Interviewer: What is the target, and what is its site like?

Designer: It is AF_0307, an uncharacterized protein from Archaeoglobus fulgidus. The site is mostly helical, with some loop residues, and mixes hydrophobic and charged side chains.

Interviewer: The target sequence is: GSAVDYILEKNFGDRFVKKEFKLWPYYENIKEVIKWIENESDAVAFSSHTARLFDSTLLERRGIKIIPIIFVRHPIIRIHSAYHYERKQVDIFRPGPVIARNTDFKGYVEIRLAIPRQEFNVSNFHVFRLADMLHGEKNMKPLEKALIALKRLPFIGLVEEFEKSMTKLEETVREYFPEFKASVIRTNVQFSPDMPLEERLKIIKNEVGKDFYKKLMEINEEDMVLWEKVVDMYKEGF

The binder, a nanobody, starts as: EVQLLESGGGEVQPGGSLRLSCAASGFTFSDYIISWYRQAPGKQREWVSVISSGGSTWYAESVKGRFTISRDNAKNTLYLQMSSLRAEDTAVYYCAKLAFTKGKTEFDYWGQGTLVTVKP

Structure prediction before any mutation:
């Protein structure tokens, strides 16, 4: 998110770069992402909303260590935050911002579910993105892939435990960049910083109605499993 | 039993217009997202347009500005008004109901389709 980008920019300056890619097909995406990392020889930090996750051994054999910085968030909160973020964008070509500006939250979800290759934006987003680490495992279900990826990642953040996540990020990155600092900065003003998660969910439930909320939870069931796993990891002090 | 029945297809000259209908039964029509799809000979089924339960609409780029989706909840009927028709619009047109299936989404009920032929 924007907070992580700010932290990376503050620490690395001109050695922090951003780029976006076509999401499909998978193998062309990772080809272009790897090319980007190799061509930006002076950069050490890379940010992209559209770079897909891959097996890090593809670059480790070339002497490049990759530390993916990935956060998970309660899936309903993530979707609601994405809607409000996209409503503020002035983009007239991309489906997300245009849909968001022309619908209420329920309509945003409904339309994205119906447009081919848009459904992952509102259904099991985190599982979709993490499962890419094991993209070639055709006999494995997406949640299974995502849970394996979760165990292999050197870092996973939890937005609901942002301060603890920044501490863990510092520990992970300082192995390679000892001066790294992960300051806590709030860049999303769509919710009260002190509002409990359950209260935020009740507001959303009231906004869309209980029947739609139940459906929204059902299509994000795998993300709920993944999220609960990360929550438990943070409760255990990992 | 869920049923979706398309009608209104036919032959038309380039630049012409047609109105397709989809009569729905067996579910609470007003609560569901309904889409139009089409399948040209030898091609994969292609999404055309969607209308949300609240009436918001979205269109594939190839039909934007030429097609209008609408619904009449009192009649349990979905419509597709097609204008400025082109040869590439020749296809069997289907309406489909979106299912909220645990862990994924998919269109679980399809009509039999109605053929639209735009003459060369």
């Amino acid at each position: 998110g924007s907070a992580v980008d700010y932290i990376l920019e503050k620490n690395f300056g001109d050695r922090f770069v951003k780029k976006e890619f076509k999401l499909w097909p998978y193998y062309e995406n990772i080809k272009e992402v790897i090319k980007w990392i190799e061509n930006e020889s002076d950069a050490v930090a890379f940010s992209s909303h559209t770079a897909r996750l891959f097996d890090s051994t593809l670059l480790e054999r070339r002497g490049i260590k990759i530390i993916p910085i990935i956060f998970v968030r309660h899936p309903i909160i993530r979707i609601h935050s994405a809607y409000h973020y996209e409503r503020k964008q002035v983009d007239i070509f991309r489906p997300g911002p245009v849909i968001a500006r022309n619908t209420d939250f329920k309509g945003y979800v409904e339309i994205r579910l119906a447009i081919p290759r848009q459904e992952f934006n509102v259904s099991n987003f985190h599982v979709f993105r993490l499962a890419d680490m094991l993209h070639g495992e055709k006999n494995m279900k997406p949640l299974e892939k995502a849970l394996i990826a979760l165990k292999r990642l050197p870092f996973i953040g939890l937005v609901e435990e942002f301060e603890k996540s920044m501490t863990k990020l510092e520990e992970t990155v300082r192995e390679y960049f000892p001066e790294f600092k992960a300051s806590v900065i709030r860049t999303n003003v769509q919710f009260s910083p002190d509002m409990p998660l359950e209260e935020r969910l009740k507001i959303i439930k009231n906004e869309v109605g209980k029947d739609f909320y139940k459906k929204l939870m059902e299509i994000n069931e795998e993300d709920m499993v993944l999220w609960e796993k990360v929550v438990d990891m943070y409760k255990e002090g990992f | 039993e869920v049923q979706l029945l398309e009608s209104g297809g036919g032959e038309v000259q380039p630049g012409g217009s047609l109105r397709l209908s989809c009569a729905a039964s067996g579910f609470t029509f007003s609560d569901y997202i309904i889409s139009w799809y089409r399948q040209a000979p030898g091609k994969q089924r292609e999404w055309v347009s969607v209308i949300s339960s609240g009436g918001s609409t979205w269109y594939a780029e190839s039909v934007k500005g030429r097609f209008t989706i609408s619904r009449d909840n009192a009649k349990n009927t979905l419509y597709l008004q097609m204008s400025s028709l082109r040869a590439e619009d020749t296809a069997v047109y289907y309406c489909a109901k979106l299912a909220f299936t645990k862990g994924k989404t998919e269109f679980d009920y399809w009509g039999q389709g109605t053929l639209v032929t735009v003459k060369p």

With each chain numbered sequentially, not by an antibody scheme, what kind of evidence is there?

Designer: The structures and binding effects, however plausible, are computed rather than measured.

Interviewer: The first candidate pairs W58Y in CDR2 with F100I in CDR3. What happens?

Designer: The starting design has no reliable pose, so neither old residue has assignable contacts. Predicted binding is reduced, and the start remains the parent, the design that further mutations build on. The candidate's pose is also uncertain, leaving the cause open.

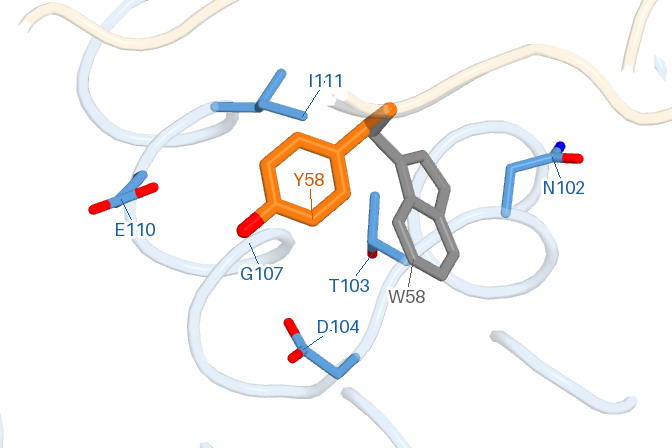
W58Y near target Asn102, Glu110 and Ile111, with the parent overlaid on the candidate's pose, the old side chain gray, the new one orange and target residues blue. Only one of the repeated predictions is pictured each time, with dashes for its possible hydrogen bonds; the text counts only contacts that most of the models share.

Interviewer: What about V50I with W58K, both in CDR2?

Designer: Again, the old contacts are unknown. This candidate is inferior by the score and is dropped. It has no dependable placement either, so neither mutation can be singled out.

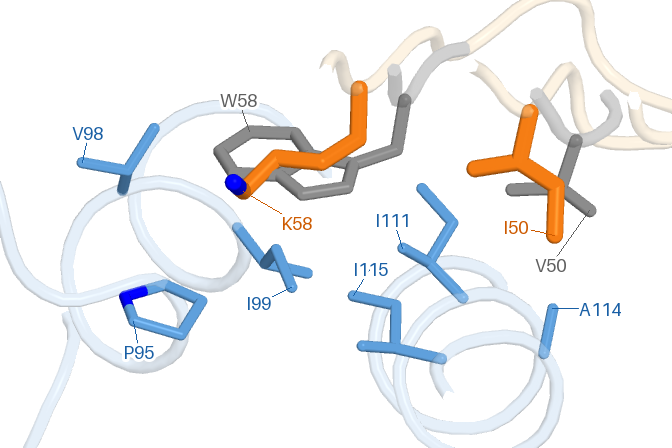
V50I and W58K with target Pro95, Ile99, Ile111 and Ala114.

Interviewer: And W58Y together with F100Y and E106W in CDR3?

Designer: Against the same unplaced parent, this candidate is predicted to bind far better, and all three mutations carry forward. A defined pose appears. Binder Tyr58 lies against target Pro95, Val98, Ile99, Ile111 and Ile115, while binder Tyr100 meets target Leu113, Lys215 and Ile219. Binder Trp106 has no consistent partner. The tyrosine rings plausibly cover nonpolar surface, but the credit belongs to the set.

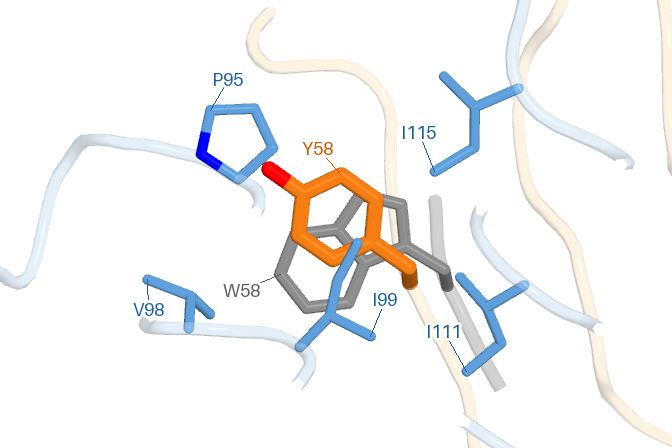
W58Y among target Pro95, Val98, Ile99, Ile111 and Ile115.

Interviewer: What does the reversal Y58W do alone?

Designer: It takes tyrosine off that hydrophobic patch around target Ile99. The candidate is far less likely to bind, by the model, and its pose becomes uncertain. Tryptophan's larger ring system probably fits poorly there, so Tyr58 stays.

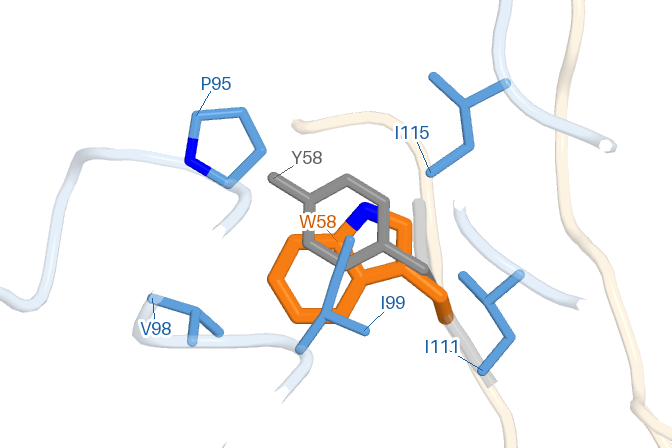
Y58W beside target Pro95, Val98, Ile99, Ile111 and Ile115.

Interviewer: How does W106R fare?

Designer: The parent's Trp106 makes no lasting contact with the target. Predicted binding is greatly reduced with arginine, and no trustworthy pose remains. The contacts don't explain this. Tryptophan, which is kept, might support the shape of CDR3.

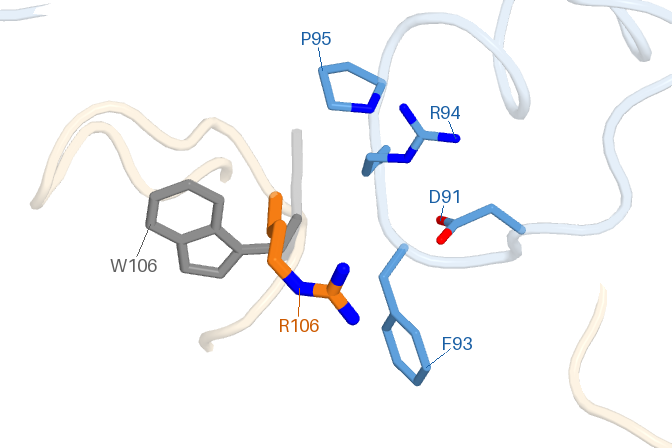
W106R near target Asp91, Phe93 and Arg94, with the parent overlaid on the candidate's pose.

Interviewer: And Y100H?

Designer: Binder Tyr100 rests on target Leu113, Lys215 and Ile219. The histidine candidate is far inferior by the score and cannot be placed reliably. A smaller, more polar ring probably covers those aliphatic side chains less well. Tyrosine stays.

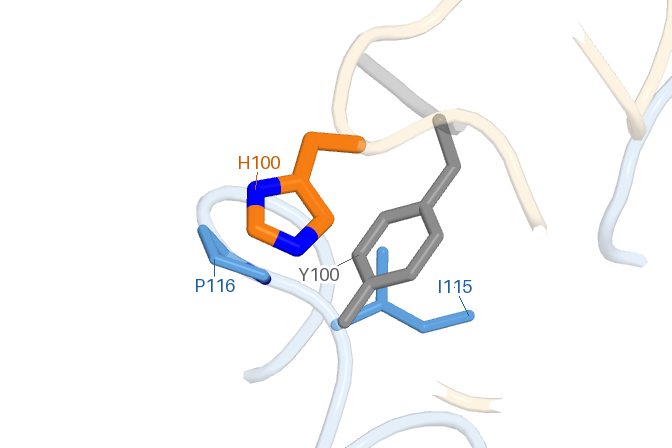
Y100H near target Ile115 and Pro116, with the parent overlaid on the candidate's pose.

Interviewer: In CDR1, what comes of I33T?

Designer: Binder Ile33 presses against target Glu110. Predicted binding is greatly improved with threonine, making this the parent. Thr33 only grazes target Glu110 and Ala114, but binder Tyr100 now reaches target Phe212, and binder Trp106 meets target Leu113 and Glu119. Removing hydrophobic bulk beside a charged residue may let CDR3 settle closer.

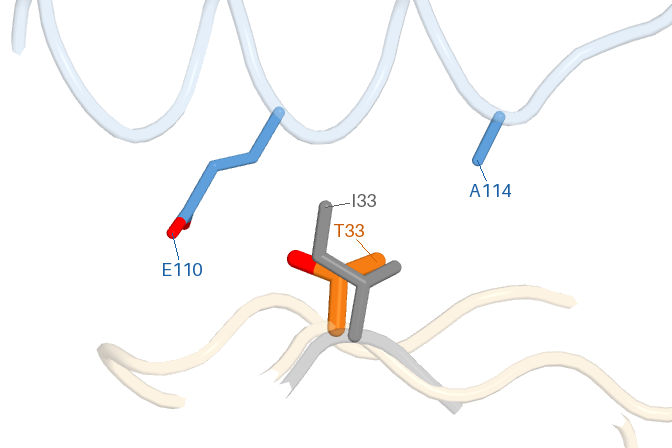
I33T beside target Glu110 and Ala114.

Interviewer: What about T33V?

Designer: It replaces the threonine that brushes target Glu110 and Ala114. The candidate is predicted to bind worse, so Thr33 stays. Valine leans on Glu110, while binder Ser56 gains contact with target Thr103 and binder Thr101 hydrogen-bonds to target Glu218. Valine and threonine are similar in size, so a methyl probably suits the nearby carboxylate less well than a hydroxyl.

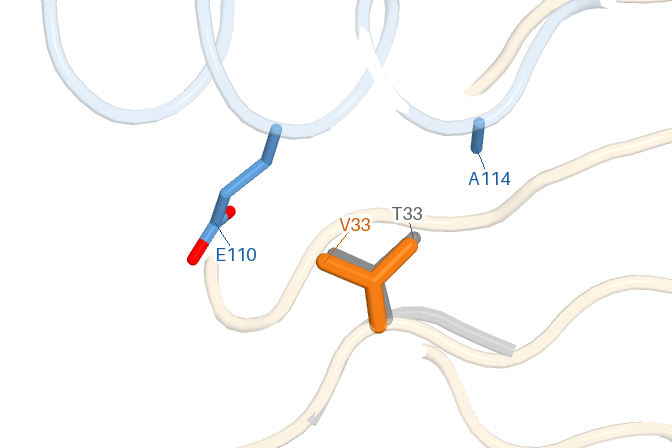
T33V with target Glu110 and Ala114.

Interviewer: And T33K?

Designer: This puts a positive charge where threonine lightly touches target Glu110 and Ala114. The candidate is much less likely to bind, by the model, and is set aside with no clear pose. Lysine's length probably costs more than any charge attraction offers.

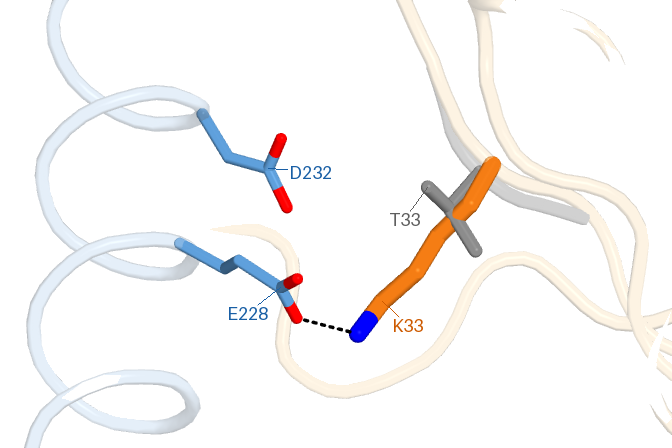
T33K near target Glu228 and Asp232, with the parent overlaid on the candidate's pose.

Interviewer: What does F107I do in CDR3?

Designer: Binder Phe107 sits against target Ala114. Predicted binding is essentially unchanged, and the parent is retained. Isoleucine finds no regular partner, while binder Lys102 gains a salt bridge with target Glu221. Either the changes offset each other or the phenylalanine contact matters little.

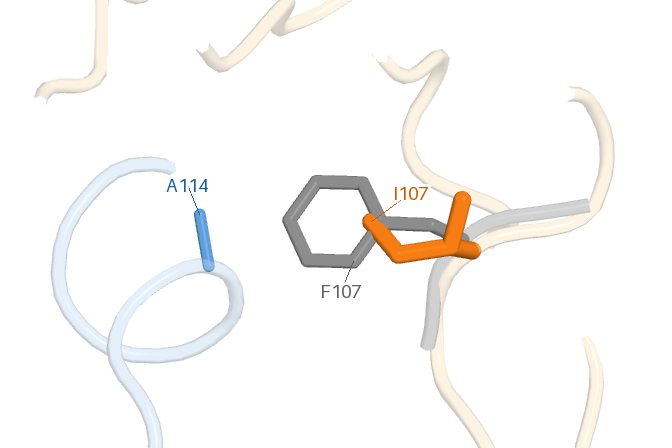
F107I beside target Ala114.

Interviewer: How does T33A compare?

Designer: Threonine, again, just skims target Glu110 and Ala114. The alanine candidate is superior by the score and becomes the parent. Binder Ala33 and Leu98 now contact target Glu110, framework Trp47 meets target Ala114, and binder Lys102 forms a salt bridge with target Glu119. Some contacts go, including binder Tyr100 with target Leu113. The series suggests that space is tight here, and that being small matters more than having a hydroxyl.

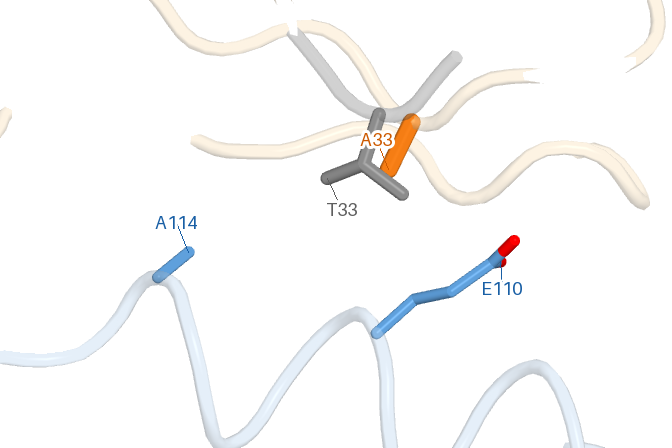
T33A next to target Glu110 and Ala114.

Interviewer: What happens with A33K, Y58Q and L98E together?

Designer: Binder Ala33 touches target Glu110, binder Tyr58 covers the patch around target Ile99, and Leu98 in CDR3 contacts target Glu110 and Leu113. The candidate is predicted to bind far worse and is discarded, its pose unresolved. Lysine may crowd the interface, glutamine lacks the ring, and glutamate could repel Glu110, but their effects cannot be separated.

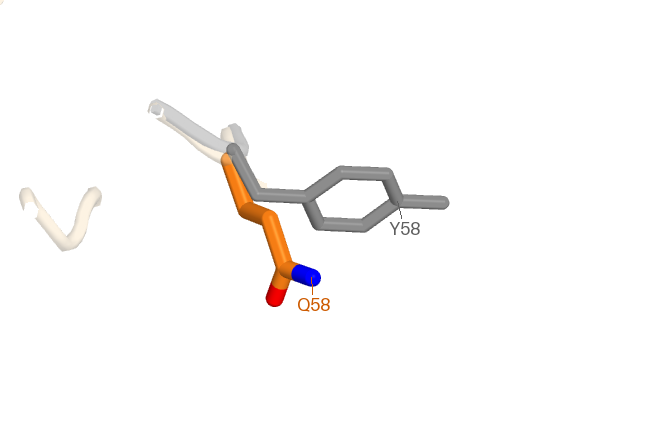
Y58Q, with the parent overlaid on the candidate's pose and no target residue close enough to draw.

Interviewer: And Y32W, S56L and F107V, one in each CDR?

Designer: Binder Tyr32 has no stable target contact. Binder Ser56 hydrogen-bonds to target Thr103 and the backbone of target Asn102, and binder Phe107 touches target Ala114. Predicted binding is sharply reduced, so the parent stands.

The new Trp32 reaches target Lys215, Leu56 touches serine's former partners without the hydrogen bonds, and Val107 holds no contact. The CDR1 backbone gains hydrogen bonds to target Lys106 and Glu110, while binder Trp47, Tyr58 and Leu98 each lose a partner. Losing the serine hydroxyl is a plausible cost, though no candidate isolates it.

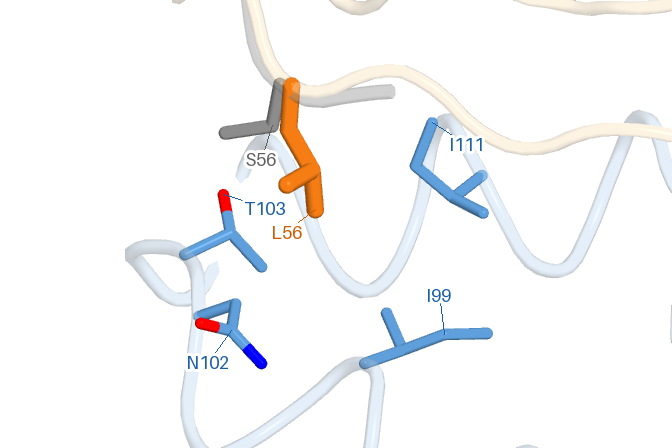
S56L among target Ile99, Asn102, Thr103 and Ile111.

Interviewer: What about L98Y?

Designer: Binder Leu98 lies against target Glu110 and Leu113. With tyrosine the candidate is less likely to bind, by the model, so leucine stays. Tyr98 keeps only the Leu113 contact. Binder Tyr32 and Tyr37 gain hydrogen bonds to the target, but binder Lys102 loses its salt bridge and binder Trp106 leaves target Leu113. The larger ring may displace its neighbours.

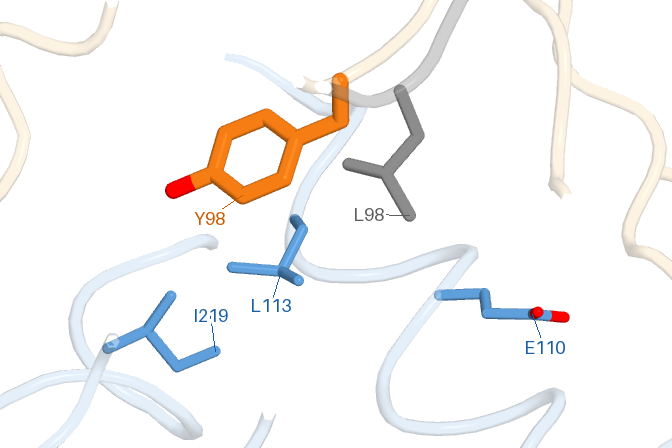
L98Y with target Glu110, Leu113 and Ile219.

Interviewer: Which design is best overall?

Designer: The one carrying I33A, W58Y, F100Y and E106W. It is predicted to bind far better than the start, with a confidently modelled interface.

Its sequence is: EVQLLESGGGEVQPGGSLRLSCAASGFTFSDYAISWYRQAPGKQREWVSVISSGGSTYYAESVKGRFTISRDNAKNTLYLQMSSLRAEDTAVYYCAKLAYTKGKTWFDYWGQGTLVTVKP

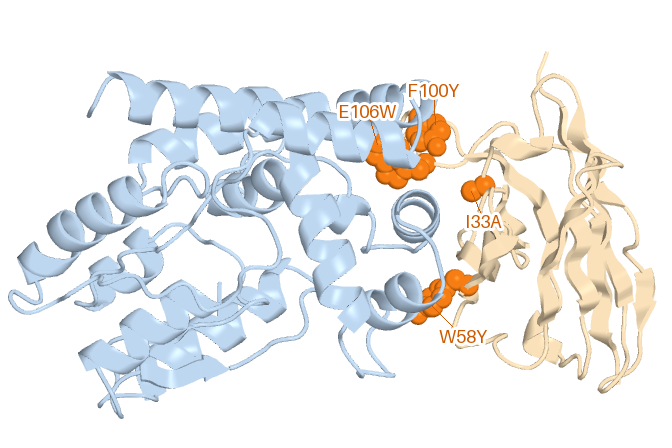
The whole complex, with the target pale blue, the binder pale orange and the side chains from I33A, W58Y, F100Y and E106W as orange spheres.

Interviewer: So what does this target want from a binder?

Designer: The predictions favor aromatic cover on two patches. Binder Tyr58 fits target Pro95, Ile99, Ile111 and Ile115, with binder Trp47 and Val50 alongside. In CDR3, Tyr100 covers target Phe212, Lys215 and Ile219, and Trp106 spans target Leu113, Glu119, Ser123 and Ile219.

Beside target Glu110, they favor a very small side chain at binder position 33, ideally alanine, and leucine over tyrosine at 98. Binder Ser53 and Ser56 supply hydrogen bonds and Lys102 a salt bridge, though their individual worth is untested. Binder position 107 tolerates isoleucine.

The predictions argue against bulk or lysine at binder position 33, tryptophan at 58, histidine at 100 and arginine at 106. Even among aromatic side chains, the particular ring has to suit its patch.